The target is a Schlafen AlbA-2 domain-containing protein from Dysgonomonas, possibly a single domain of it: MESQNDEYEELICEEIKKLAAIFLKESGEFYPFAIGIDTSKQIYSIAASNEEEFPDSQTLIDILENNIPLDIIEGKYLLGGICLDIFKYENIDGIQVKKDAIEIRFIREGYYKRKYYVYELRSNGDAIFIKPK

We start from this 94-residue minibinder: MKLKFDKDVDDPELRQLYFLLVESLRKVDKKIVLVRMPYVGDKLFFEIIRKDGSEIYVEIKIEDPKEGEMTVYIEGDEEDKEKIRKVLEEIKKR

Predicted structure:
């Protein structure tokens, strides 16, 4: 059970990093999005929308957070991960440094966990994700 | 409906294509709140959910990823089908 959940989380993280890298390379930014995975390891890409052509990111996050738990309860997939583009602050040699990062919010029945990957953009637009310590 | 893109449709670009579909749908249908995009074998599905609970269902079968060939099936009323066709044609031009 626990080792299988770790495998599903890793698959979600890998899929999220692939998508985020593509969006960052093309646009330098991305709207919040999500990935779901079922017991057969089938991937579900999940996007939220509202009445606006250029929606506010928090509105999209709210829609995802409200709907993904319902999907899981209905059995559409067993685990979800929402990806957000954020700033993360790190203490380096006593100085607080602002870093680009993605936040992954994992969602399942009775479980809510967050994971972070700091990233750097190369001059050609490629994103390099840094393993959390 | 049959679609042909001018470029190779590999796995990462295929996923980006579906998020581009959502972006384009926002322009023509303000009632959409959620799109689920399951990917099963050579098929991709769009489960498009509106505020009132109504749904549009799109199935895309990838016929030849190297040639960008796809077959699209749309389930919905004729107005909704036409909206989706227009969106797919606009994405094809990109």

The binder's second strand pairs, backbone to backbone, with the target strand running from I43 to S49. Beside it, the binder's first helix lies against target L19, I22, F23 and A47, with charged residues around the rim. All structures and binding effects here are calculated, and only experiments could confirm them. Each candidate is built on the best design so far, the parent, and compared with it.

## Candidate 1: position 38

We begin with P38→V, where the binder's proline rests against target Y44. Computed binding goes up, and this becomes the parent. Valine keeps Y44 and also reaches target Q42. It probably suits the strand better, since proline restricts the backbone and lacks an amide hydrogen.

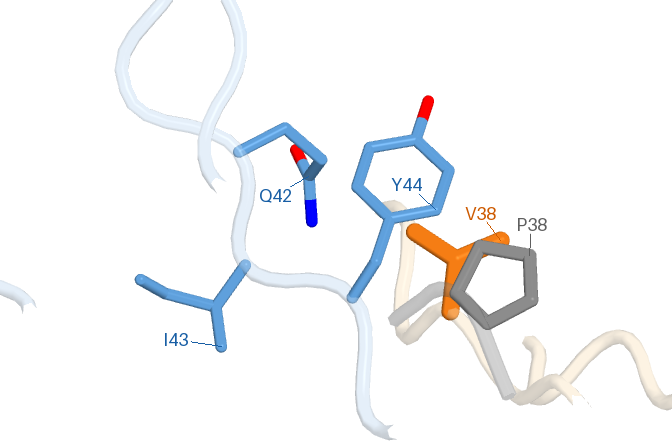
P38→V beside target Q42, I43 and Y44, with the old side chain gray, the new one orange and target residues blue. Here and below, any dashes link polar atoms that lie close in one sampled model; only those that persist from model to model count as bonds in the text.

## Candidate 2: positions 22 and 27

V22→Y and K27→R change helix residues that touch target A47 and E53, respectively. The pair is predicted to be neutral, so the parent stays. Tyrosine adds a hydrogen bond to the target's A48 backbone, but arginine finds no stable partner. Gains and losses may cancel.

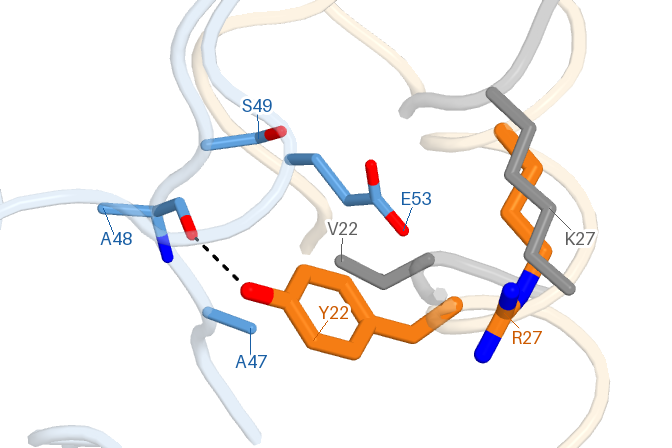
V22→Y and K27→R with target A47, A48, S49 and E53.

## Candidate 3: positions 39 and 40

Next come Y39→W and V40→Q. Both original residues meet target Q42, the tyrosine through a backbone hydrogen bond and the valine by packing. The prediction hardly moves, and neither is kept. Tryptophan preserves the bond while glutamine only grazes Q42, suggesting that these side chains contribute little.

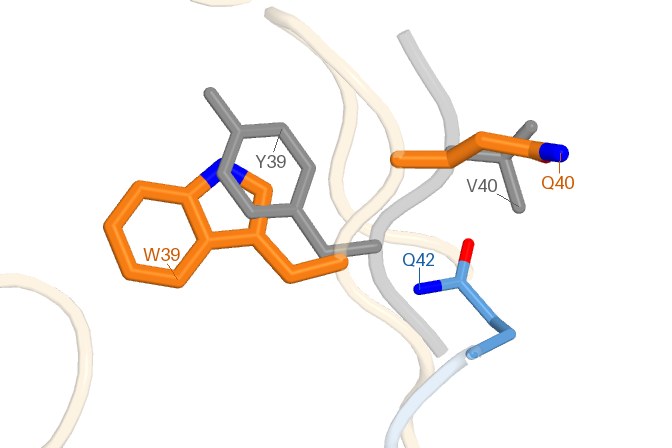
Y39→W and V40→Q next to target Q42.

## Candidate 4: positions 34 and 39

Here L34→F accompanies Y39→W. The leucine sits against target I46 and N67, and the tyrosine bonds to Q42. Computed binding is essentially unchanged, and we keep the parent. Phenylalanine extends to target D71, while tryptophan loses the Q42 bond. There seems to be room for a ring at 34, without evident reward.

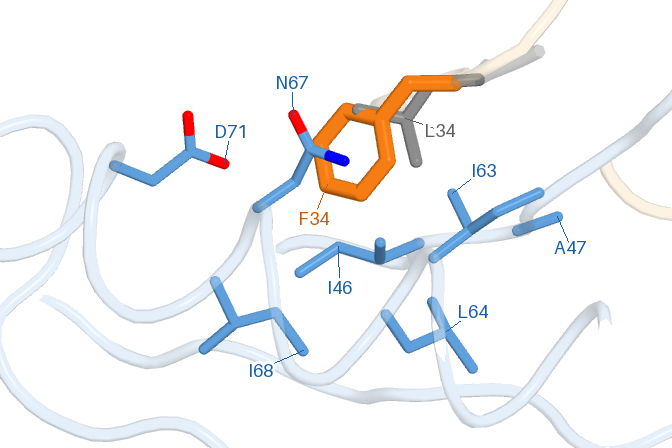
L34→F among target I46, A47, I63, L64, N67, I68 and D71.

## Candidate 5: positions 34 and 36

Now we try L34→K and R36→K. Both original residues touch target I46, and the arginine also forms a salt bridge with target D71, close to K76. The calculation strongly disfavors this pair, which is dropped. No reliable bound arrangement emerges, so we cannot read new contacts. Putting charge against hydrophobic I46 is a plausible cause, though the substitutions cannot be separated.

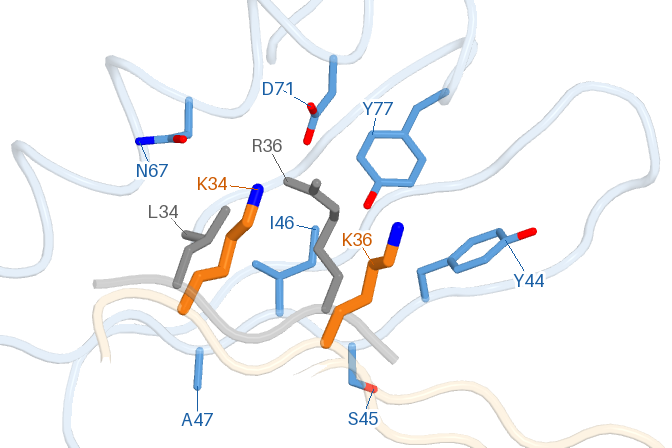
L34→K and R36→K with target Y44, S45, I46, A47, N67, D71 and Y77.

## Candidate 6: position 51

K51→G removes a binder loop lysine that forms a salt bridge with target E51. The predicted effect is neutral, and the parent stands. Glycine makes no lasting contact, so the bridge appears dispensable, as is common when water competes for the charges.

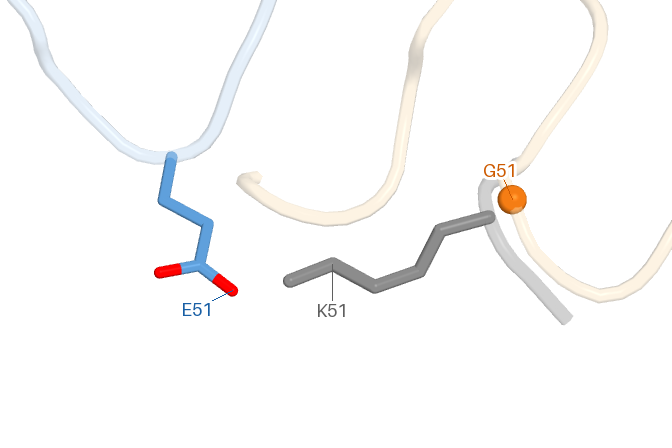
K51→G opposite target E51.

## Candidate 7: positions 32 and 34

I32→V shortens a residue that brushes target S49 and N50, while L34→F enlarges the one against I46 and N67. This comes out level in the prediction and is set aside. Both new residues keep the same neighbors, consistent with some tolerance for hydrophobic side chains of different sizes.

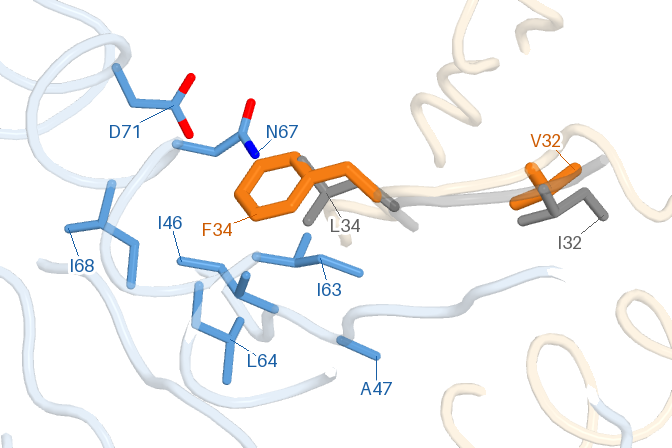
L34→F and I32→V, with target I46, A47, I63, L64, N67, I68 and D71 drawn.

## Candidate 8: position 37

With M37→Q, we change a residue that both packs against target S45 and pairs with its backbone. There is no clear predicted gain or loss, so methionine stays. Glutamine gives up the packing but retains the backbone bond, presumably the more important interaction.

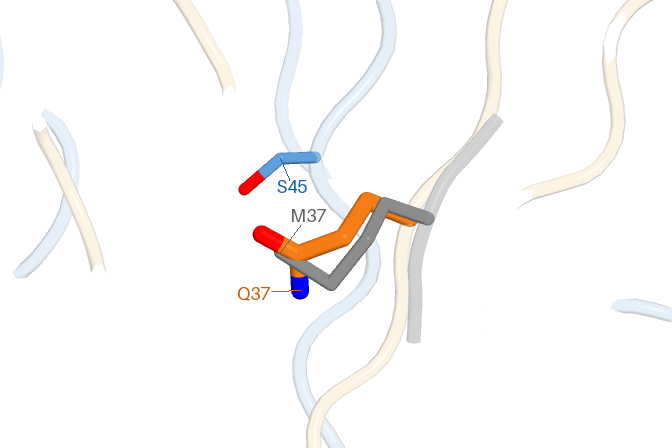
M37→Q alongside target S45.

## Candidate 9: position 33

V33→A trims a strand residue whose backbone pairs with target S49. The substitution is predicted to be deleterious and is discarded. The backbone bond survives, but binder F19 loses touch with target L19 and F33. Alanine favors strands less than valine does, so the cost may come indirectly, through the binder's fold.

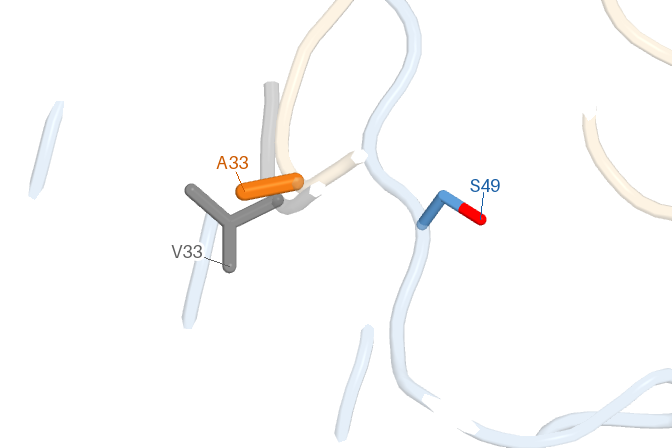
V33→A beside target S49.

## Candidate 10: positions 19 and 40

We turn to F19→E with V40→Y. The phenylalanine nestles among target L19, F23, F33 and A47, and the valine touches Q42. The result is a predicted loss, leaving the parent in place. Tyrosine still meets Q42, but glutamate retains only F23. A carboxylate in this hydrophobic patch is the likelier culprit, although it is not tested alone.

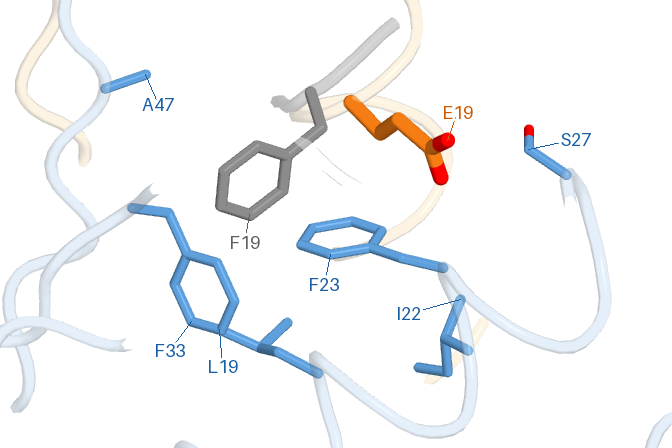
F19→E facing target L19, I22, F23, S27, F33 and A47.

## Candidate 11: positions 12 and 18

P12→A and Y18→F both alter the first helix. The proline touches target I22, while the tyrosine lies along target S45, I46 and A47 and hydrogen-bonds to their backbone. This candidate comes out far ahead in the prediction and becomes the parent.

Alanine only skims I22. Phenylalanine keeps the packing without the hydroxyl's bonds, and binder E47 gains a salt bridge to target K76. Perhaps the hydroxyl was costly to bury beside the paired strands, or alanine lets the helix settle differently. We cannot assign the credit to either.

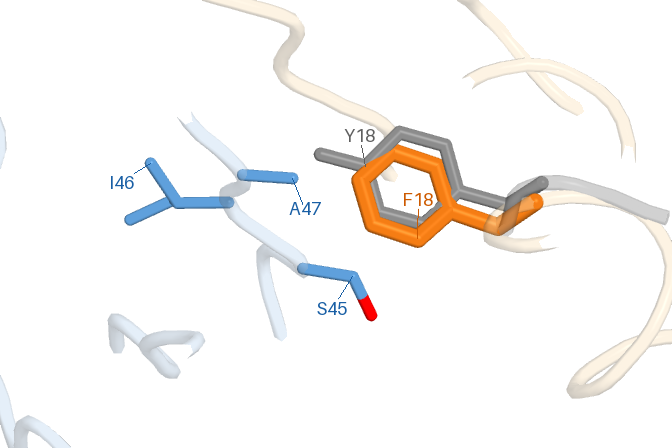
Y18→F against target S45, I46 and A47.

## Candidate 12: positions 19 and 32

F19→Y is combined with I32→V. In this parent, the phenylalanine contacts target L19, F23 and F33, and the isoleucine just brushes S49 and N50. The calculation favors the pair, and both are carried forward.

Tyrosine keeps F23, trades its other contacts for target E26, and hydrogen-bonds to target S27. Valine settles against S49, and binder R94 gains a salt bridge to E26. A ring with a polar tip plausibly suits this border between hydrophobic and polar surface, but the valine may contribute too.

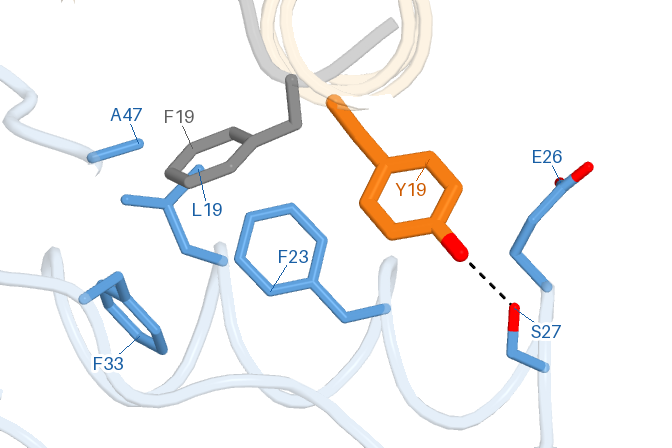
F19→Y with target L19, F23, E26, S27, F33 and A47.

## Candidate 13: positions 35 and 51

V35→I and K51→R affect the backbone partner of target A47 and the salt bridge to target E51. Computed binding holds steady, so neither is adopted. Both interactions persist, and arginine adds a hydrogen bond to target N50. Binder Y19 loses its bond to S27, which may offset that.

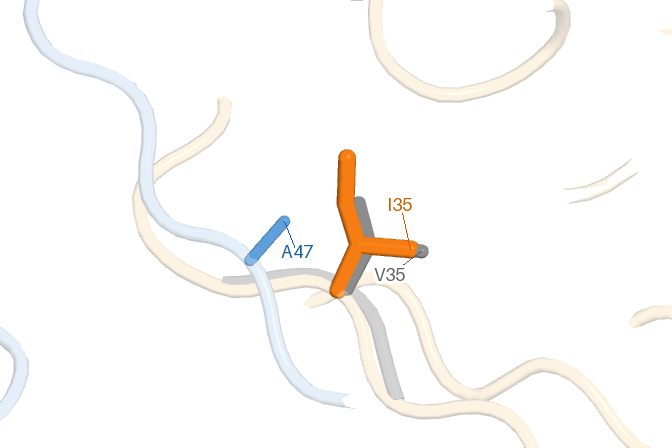
V35→I beside target A47.

## Candidate 14: positions 35 and 51

At the same positions, paired with target A47 and E51, we try V35→D and K51→A. Computed binding falls sharply, and the parent is retained. Aspartate keeps the backbone bond, while alanine loses the salt bridge. Since glycine at 51 was tolerated in an earlier parent, suspicion falls on aspartate, a charged residue and a poor strand former.

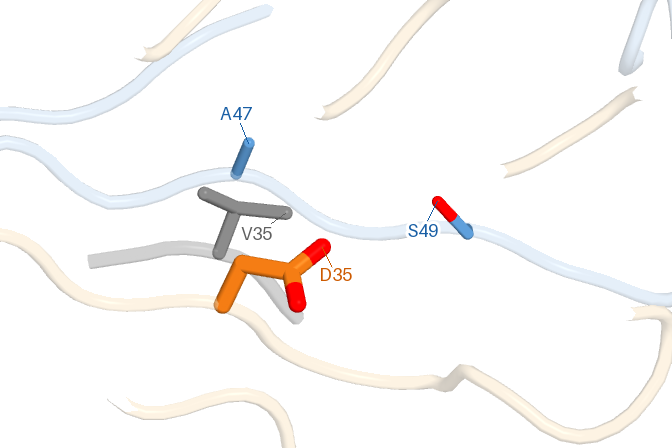
V35→D near target A47 and S49.

## Candidate 15: position 51

K51→R now appears alone, replacing the lysine that pairs with target E51. It is predicted to be neutral and is not kept. Arginine maintains the bridge and again bonds to target N50, suggesting that extra polar contacts here count for little.

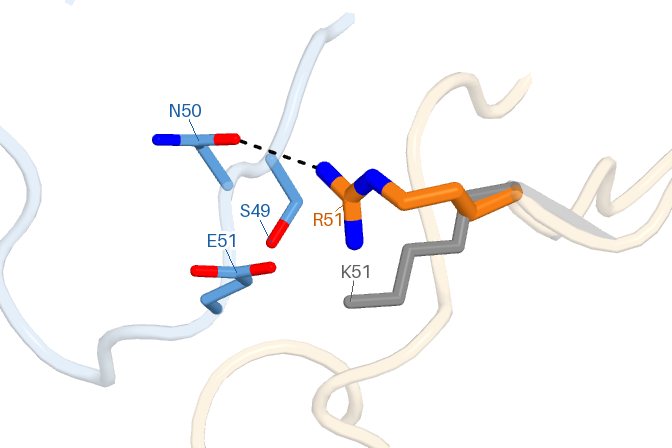
K51→R with target S49, N50 and E51.

## Candidate 16: positions 36 and 38

R36→F and V38→Y put rings on the strand. The arginine engages target D71, K76 and Y77, and the valine touches Y44. The calculation prefers neither design, so the parent stays. Phenylalanine moves onto target I46, and tyrosine keeps Y44. New packing and relief of repulsion from K76 may compensate for the lost polar bonds.

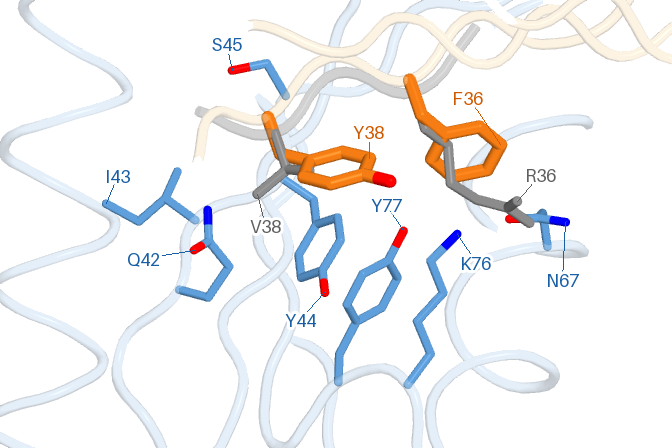
R36→F and V38→Y with target Q42, I43, Y44, S45, N67, K76 and Y77.

## What the target wants

The best design is candidate 12, far ahead of the start in predicted binding. It carries P12→A, Y18→F, F19→Y, I32→V and P38→V: MKLKFDKDVDDAELRQLFYLLVESLRKVDKKVVLVRMVYVGDKLFFEIIRKDGSEIYVEIKIEDPKEGEMTVYIEGDEEDKEKIRKVLEEIKKR

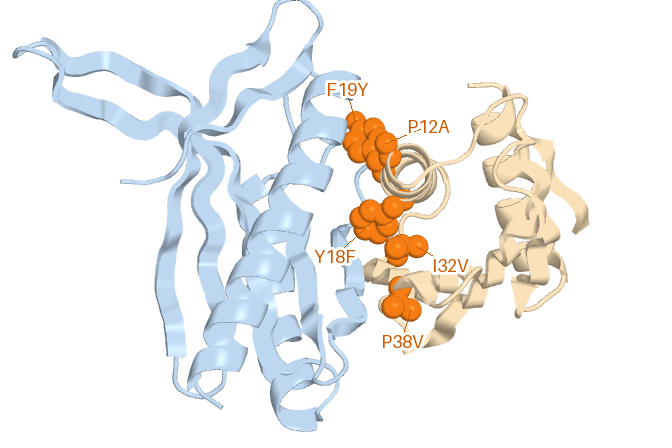
The whole final complex, with the target pale blue, the binder pale orange and side chains that differ from the start as orange spheres.

The predictions favor a binder strand that pairs with target S45, A47 and S49 through positions 37, 35 and 33. They favor valine at 33, valine or isoleucine at 35, a hydrophobic residue at 34 against target I46, and valine over proline at 38.

On the helix, they favor aromatic rings around target F23: phenylalanine at 18, and tyrosine at 19 reaching target S27. These arrive together with alanine at 12 and valine at 32, so their individual shares remain uncertain.

Positions 37, 39 and 51 look tolerant, and extra rim contacts bring no clear predicted gain. The things to avoid, by these calculations, are alanine at 33 and, judging from paired substitutions, charged side chains at 19, 34 and 35.